# Refining a minibinder against a Nudix hydrolase

The target, a Nudix hydrolase domain-containing protein from the Patescibacteria group: MKSGDCTRFQFCPKCGGRLTVKKLDHLPRQVCQECGFIFYQNSKPTASAIITNSQGQLLLVKRNMNPRKGYWDLPGGFLEEGEDPIKGLKREMKEELNVNVKVGSLVGIYIDDYSCSYQSKTLNIAYVAKPLKGKMTPMDDVSEIKWFSKTKIPWKQLAFPWMHAVLRDWLGR

The starting 75-residue minibinder: MSVKEKLEELLEDAKKAESFDEVMEIRYRLAKEFRKLLKIPGIQKEIEEFIKKLNAQGPTKRKLVKSLEELIKLV

Modelled complex:
Amino acid sequence: MKSGDCTRFQFCPKCGGRLTVKKLDHLPRQVCQECGFIFYQNSKPTASAIITNSQGQLLLVKRNMNPRKGYWDLPGGFLEEGEDPIKGLKREMKEELNVNVKVGSLVGIYIDDYSCSYQSKTLNIAYVAKPLKGKMTPMDDVSEIKWFSKTKIPWKQLAFPWMHAVLRDWLGR
Amino acid sequence: MSVKEKLEELLEDAKKAESFDEVMEIRYRLAKEFRKLLKIPGIQKEIEEFIKKLNAQGPTKRKLVKSLEELIKLV
């Protein structure tokens, strides 16, 4: 079995019926044979933070789960249905780091691959942020946190290609 | 194997998951059980709300595990 073959739902995520592929709007889409649900495959939204301290150092977090376990990531995570990106970012900062943050300006929005098997692309929304009072503690899927000066960013050890784009945009400000 | 026993198997697999791909695979296997779950007398509305909540949340290991724990209590 080749590693490039991605899988998707075989059973309807609403009713458990069989899915089949039909041409809708000139595109192949999965449609449930039982309830008529149409699966519109979309990029998964995330919110991520470029957190800096008073010395201008960047916070990175080490991933504790695949894909890219052991690589450096921006703190953040997947948004819930209907969740405001800034509120979602603050929720993720509490979940991953046990910290409150002051969220600043949007840096940008970036599309990337996340998981090959399920063809999950991400839509990554990145904000600058500053940590508020308190001790940061790595939690959840984070194994380590570290501050990096802007000149010592570990470019070869970043988890995802979109991080190069967002960090270059941030640095060019 | 009963639907409850299948859900308990999925929960144990979710607790052992080490990748996003494994979490999603378990999520896909869970959908196979929805037809049986929706036919359980007396709890169809609760199962419908569970499915709606499951589909609305971000796809993480922690949330999948919690969702499965909650589902097993319904059944």
């Amino acid at each position: 079995m080749k590693s490039g073959d991605c899988t998707r739902f075989q059973f309807c995520p609403k009713c458990g019926g069989r899915l089949t592929v039909k041409k809708l709007d000139h595109l192949p889409r999965q449609v449930c044979q039982e309830c008529g649900f149409i699966f519109y495959q979309n990029s998964k939204p995330t919110a991520s933070a470029i957190i800096t301290n008073s010395q201008g150092q960047l916070l990175l977090v080490k991933r504790n789960m695949n894909p890219r376990k052991g690589y450096w990531d921006l703190p953040g995570g997947f948004l819930e249905e209907g969740e405001d990106p800034i509120k979602g970012l603050k929720r993720e900062m509490k979940e991953e780091l046990n910290v409150n943050v002051k969220v600043g300006s949007l840096v940008g929005i970036y599309i990337d691959d996340y998981s090959c098997s399920y063809q999950s692309k991400t839509l990554n929304i990145a904000y600058v942020a500053k940590p508020l009072k308190g001790k940061m503690t790595p939690m959840d899927d984070v194994s380590e946190i570290k501050w990096f000066s802007k000149t010592k960013i570990p470019w070869k050890q970043l988890a995802f290609p979109w991080m190069h784009a967002v960090l270059r945009d941030w640095l060019g400000r | 194997m009963s639907v409850k026993e299948k859900l308990e198997e999925l929960l144990e697999d979710a607790k052992k998951a080490e990748s996003f791909d494994e979490v999603m695979e378990i999520r896909y296997r869970l959908a196979k059980e929805f037809r049986k779950l929706l036919k359980i007398p007396g709890i169809q509305k609760e199962i419908e709300e569970f499915i709606k909540k499951l589909n609305a949340q971000g796809p993480t290991k922690r949330k999948l595990v919690k969702s499965l724990e909650e589902l097993i209590k319904l059944v």

The site consists mostly of target loops. The binder's second helix runs past target N66, Y114, Y118 and the stretch from R8 to C15. Its third and fourth helices and their connecting loop meet target K14, M65, F78, E80 and E81.

All structures and binding effects here are model predictions, not experimental findings. Each round changes the template, meaning the best design so far.

## Round 1

Together, N55Y, A56R and G58Y greatly weaken predicted affinity. In the template, these positions hydrogen-bond to the target's P13 backbone, E81 backbone and E80, respectively. The variant has no reliable pose, perhaps because larger side chains crowd this close approach.

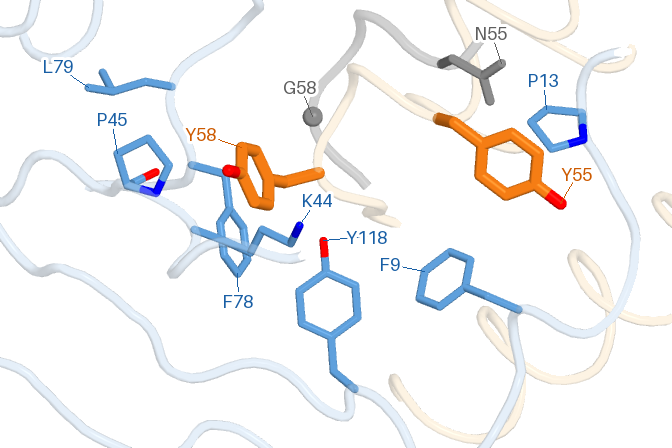
G58Y and N55Y near target P13, K44 and F78, with old side chains gray, new ones orange and target residues blue. Throughout, dashed lines are the polar contacts of just the one model drawn; the text counts only contacts that most of the models share.

## Round 2

With M24F, R27K and Y28W, the modelled grip is much looser. Binder F24 adds target F9 to its contact with Y118, but K27 loses F9, and W28 trades target R8 and Y118 for Q10 and F11. Binder A31 and L38 also lose their contacts, so the bigger rings may displace the helix.

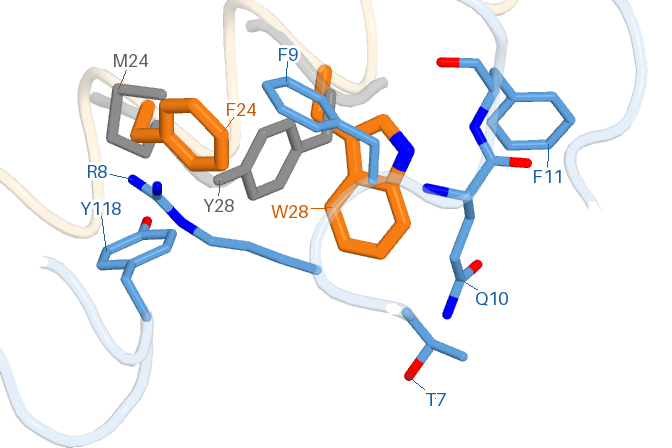
Y28W and M24F beside target F9, F11 and Y118.

## Round 3

Versus the template, the F34L/T60K variant is predicted to be a far weaker binder. Binder F34 rests against target P13 and C15, while T60 has no lasting contact. Leucine may cover that patch less well than a flat ring, but no dependable pose emerges to show it.

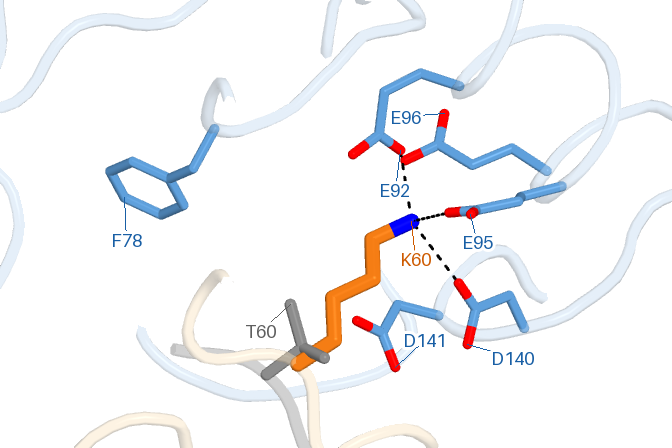
T60K near target E95, E96 and D140.

## Round 4

F20W, K32W and I51Y sharply reduce predicted affinity. In the template, binder F20 sits against target F78, Y114 and S115, K32 against F11, and I51 against K14. All three side chains grow, and the model cannot place the variant reliably, leaving the cause open.

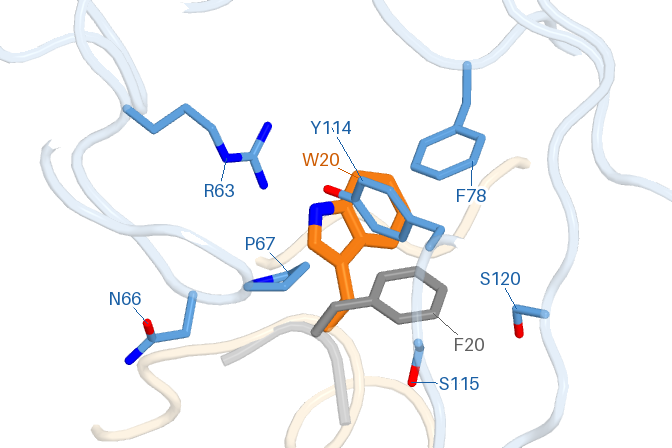
F20W laid onto the template's pose, near target N66, F78 and Y114.

## Round 5

The A17Q/Y28V/A31S variant's computed grip is far looser. Binder A17 only grazes target M65, but Y28 lies against R8, F9 and Y118, and A31 against F9 and F11. Valine's short reach and serine's polarity may suit this aromatic patch poorly, though the pose is too uncertain to tell.

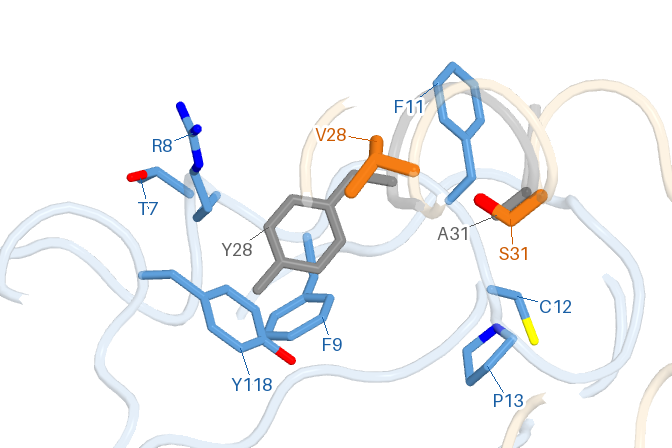
Y28V and A31S near target F9, F11 and Y118.

## Round 6

The Y28F/F34H variant is expected to bind about as well as the template, which stays. Binder F28 keeps the tyrosine's partners and adds target T7, suggesting the hydroxyl is dispensable. Binder H34 still covers target P13 and C15 and adds a hydrogen bond to the P13 backbone. Elsewhere, binder R62 loses its salt bridge to target E95.

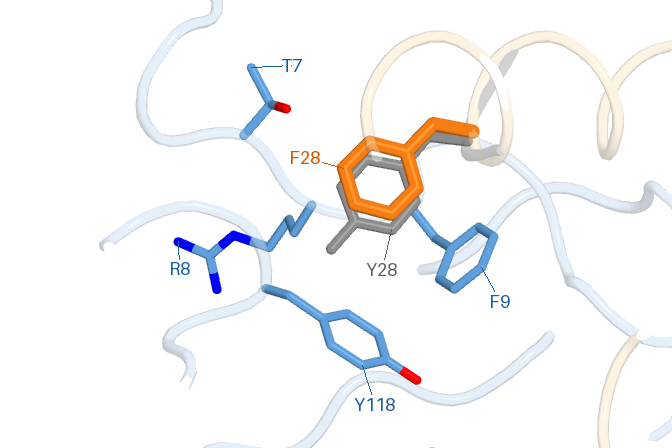
Y28F beside target T7, R8, F9 and Y118.

## Round 7

M24W, L38M and K63H substantially weaken predicted affinity. They replace side chains that touch target Y118, touch C15 and form a salt bridge with E80, respectively. Tryptophan's bulk or the loss of lysine's charge could be responsible, but there is no trustworthy pose to examine.

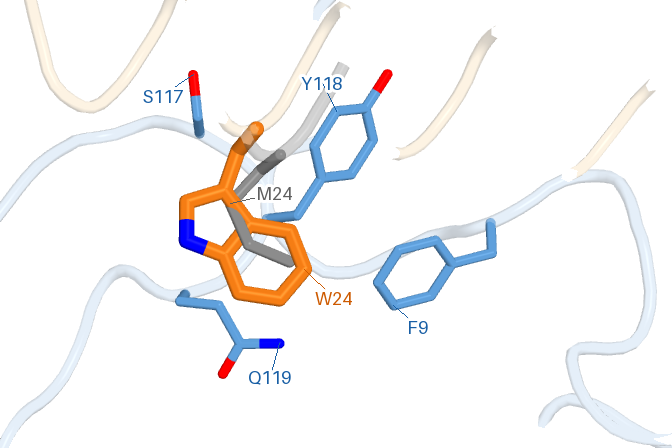
M24W near target F9, S117 and Y118.

## Round 8

With Y28E, I51V and A56G, the predicted grip is tighter, and this variant becomes the template. Binder E28 gives up target R8, touches F9, F11 and Y118, and hydrogen-bonds to the backbone of Q10 and F11. A carboxylate is well suited to a loop's exposed backbone NH groups, which plausibly explains the gain, although no change is tested alone.

Binder V51 still touches target K14, and G56 keeps the backbone bond to E81 while giving up alanine's packing. Binder M24 picks up target F9, as R27 and A31 lose their contacts.

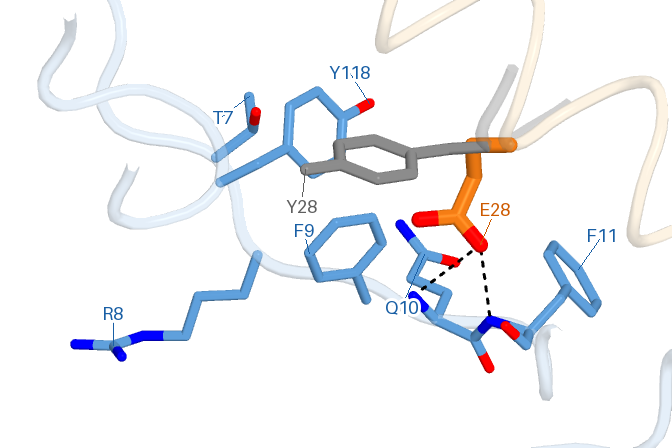
Y28E beside target F9, Q10, F11 and Y118.

## Round 9

Against the new template, the S19W/F20V/P59L variant is predicted to bind far more weakly. In the template, binder S19 touches target N66, P59 meets K44 and F78, and F20 spans F78, Y114, S115 and S120. Valine probably cannot fill the ring's space, but the variant's placement is unresolved.

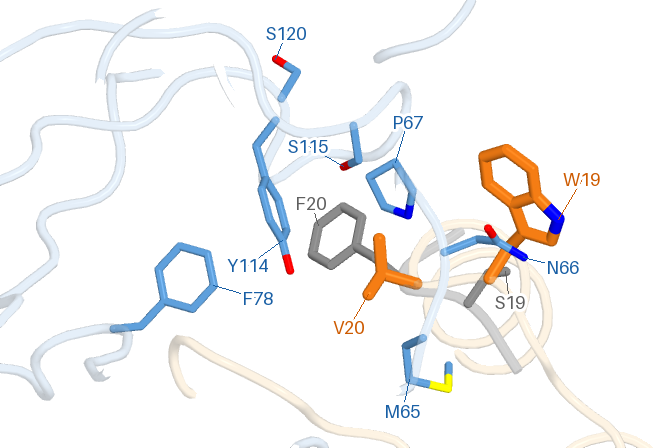
F20V and S19W near target N66, F78 and Y114.

## Round 10

V23I and E28W greatly lower predicted affinity. Binder I23 makes fuller contact with target M65 than valine does. Binder W28 lies against target F9, Q10 and F11 but loses Y118 and the backbone hydrogen bonds, while M24 loses F9. Added nonpolar surface seems a poor substitute for those bonds.

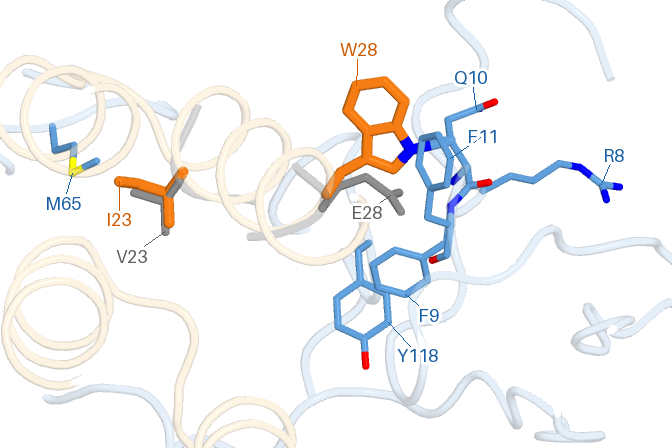
E28W and V23I near target Q10, F11 and M65.

## Round 11

The E25K/N55A variant's modelled grip is much looser. Binder position 25 only brushes the target with either charge. Binder A55 loses both the packing and the hydrogen bond that asparagine makes with target P13, and R35 loses a backbone bond to target C15. Removing the amide is the likelier cause, though it is not isolated.

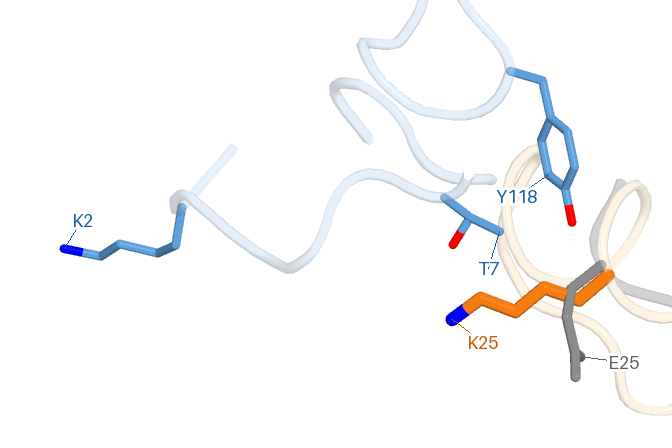
E25K near target T7 and Y118.

## Round 12

Versus the template, the F20L/K63M variant is expected to be far weaker. Binder L20 keeps the backbone bond to target N66 and the contact with Y114, but loses F78, S115 and S120. Uncharged M63 escapes the like charge of target R91 but forfeits the salt bridge to E80. Either loss could matter.

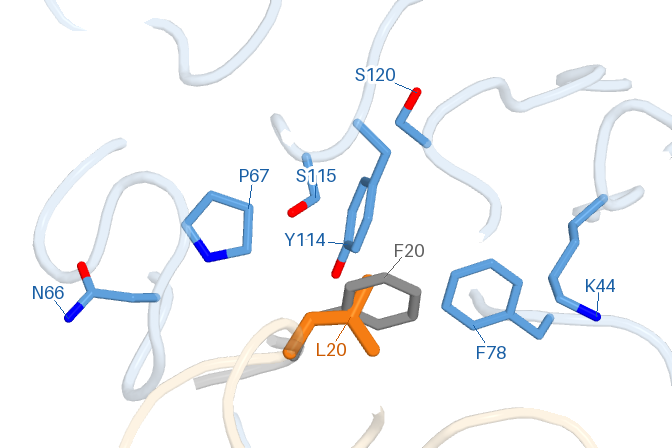
F20L near target F78, Y114, S115 and S120.

## Round 13

E18N and P59I weaken predicted affinity. Binder N18 keeps the bond to target N66, which uses only backbone atoms. Binder I59 loses target K44 and only skims F78. Proline's rigid ring may hold the loop against these residues better than isoleucine does.

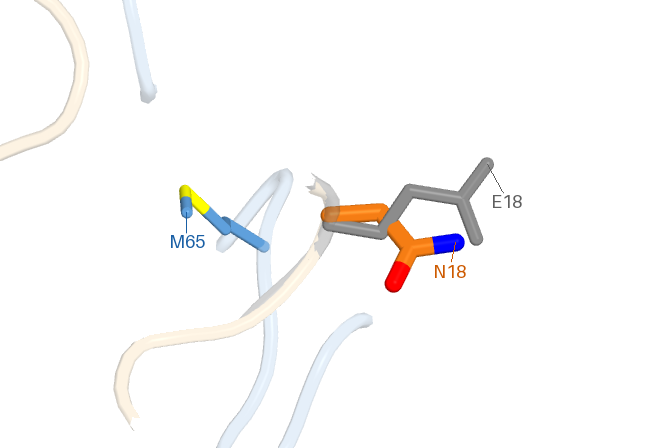
E18N near target M65.

## Round 14

With E28D and K32W, the computed grip is tighter, and both changes enter the template. Binder D28 keeps the hydrogen bonds to the target's Q10 and F11 backbone, and now packs against F9 and Q10 instead of F9, F11 and Y118. Binder W32 replaces lysine against target F11, which A31 also touches again, while R35 loses its salt bridge to target E34. The shorter, less flexible acid may let the helix settle closer, and ring-to-ring contact may help too.

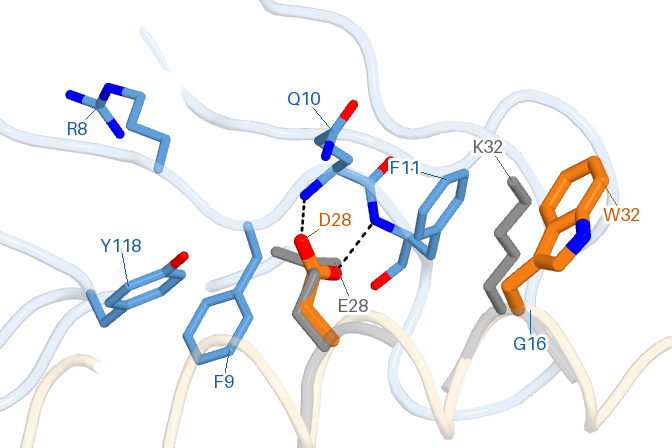
E28D and K32W beside target F9, Q10 and F11.

## Round 15

Compared with this template, the F20L/L38I/K61Q variant is predicted to be a much weaker binder. Binder L20 again loses target S115 and S120. Binder I38 drops a marginal contact with target K14 and C15, and Q61 touches M65 as lysine does. F20L recurs from round 12 with different companions, strengthening the inference that this position needs its ring.

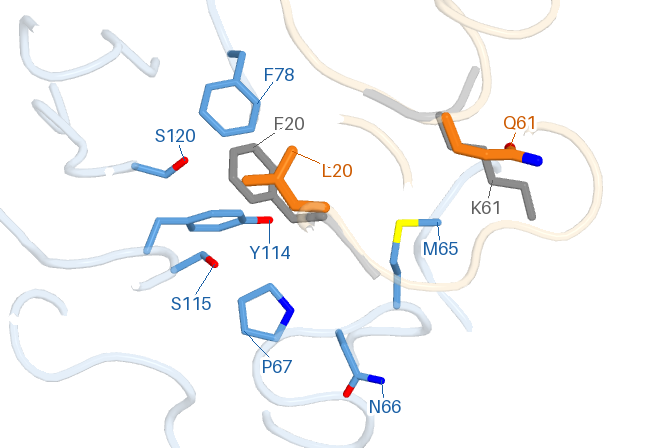
F20L and K61Q near target M65, Y114 and S115.

## Round 16

V23M, G56N and G58M reduce predicted affinity. Binder M23 gains fuller contact with target M65. Binder N56 touches and hydrogen-bonds to target E81, but the backbone-to-backbone bond is gone. Binder M58 loses glycine's bond to target E80 and takes over K44 and F78 from P59. The new side chains appear to cost a close backbone fit.

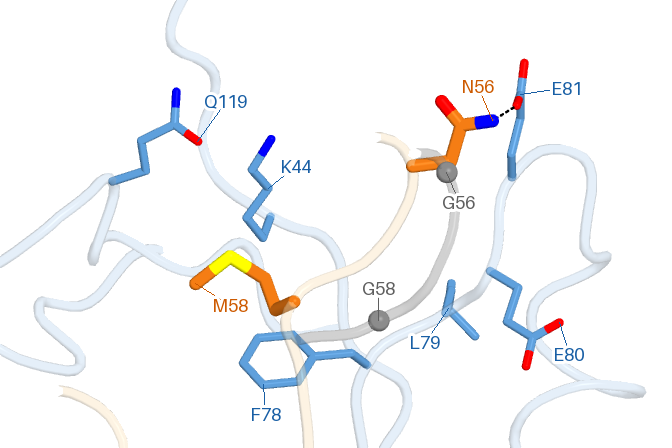
G58M and G56N near target K44, F78, E80 and E81.

## Round 17

The W32K/G56A/R62K variant's predicted grip is about the same, so the template stays. Binder K32 still touches target F11, and A56 keeps the backbone bond to E81 while adding packing. Binder K62 forms a salt bridge with target D140, which arginine only grazes, and R35 regains target E34. Neither W32 nor G56 seems essential, though these salt bridges could mask a loss.

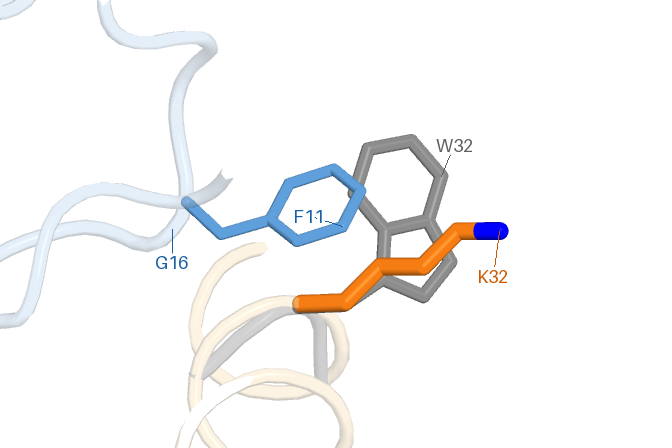
W32K beside target F11 and G16.

## The final design

The best design comes from round 14 and carries Y28D, K32W, I51V and A56G. It is predicted to bind far more strongly than the start, with a confidently modelled interface.

Its sequence: MSVKEKLEELLEDAKKAESFDEVMEIRDRLAWEFRKLLKIPGIQKEIEEFVKKLNGQGPTKRKLVKSLEELIKLV

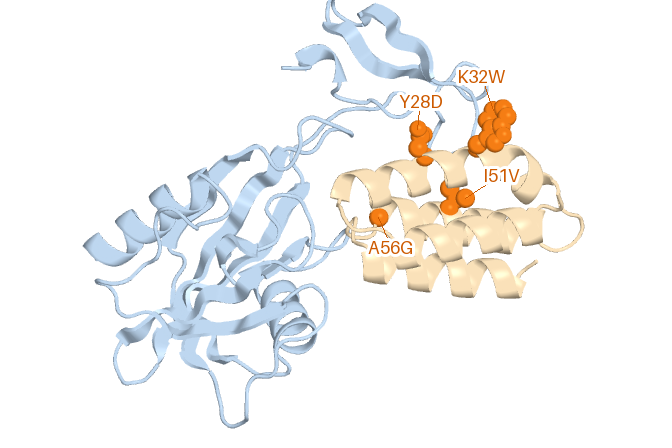
The final complex, with the target pale blue, the binder pale orange and side chains that differ from the start as orange spheres.

## What this target wants

Since changes always come in groups, single-position preferences are inferences. The predictions favor an acid at binder position 28, bonding to the backbone of target Q10 and F11. They also favor phenylalanine at 20 against target Y114, S115 and S120, methionine at 24 against F9 and Y118, and a flat ring at 34 over P13 and C15.

Further along the binder, they favor asparagine at 55 for the target's P13 backbone, glycine or alanine at 56 beside E81, glycine at 58 beside E80, proline at 59 against K44 and F78, and lysine at 63 paired with E80. Binder position 32 accepts lysine or tryptophan.

The predictions argue against tryptophan at binder position 28, larger rings at 24, smaller side chains at 20, bulk at 56 and 58, and removing the amide at 55 or the charge at 63. Extra packing tends not to pay when it costs hydrogen bonds to the target's loops.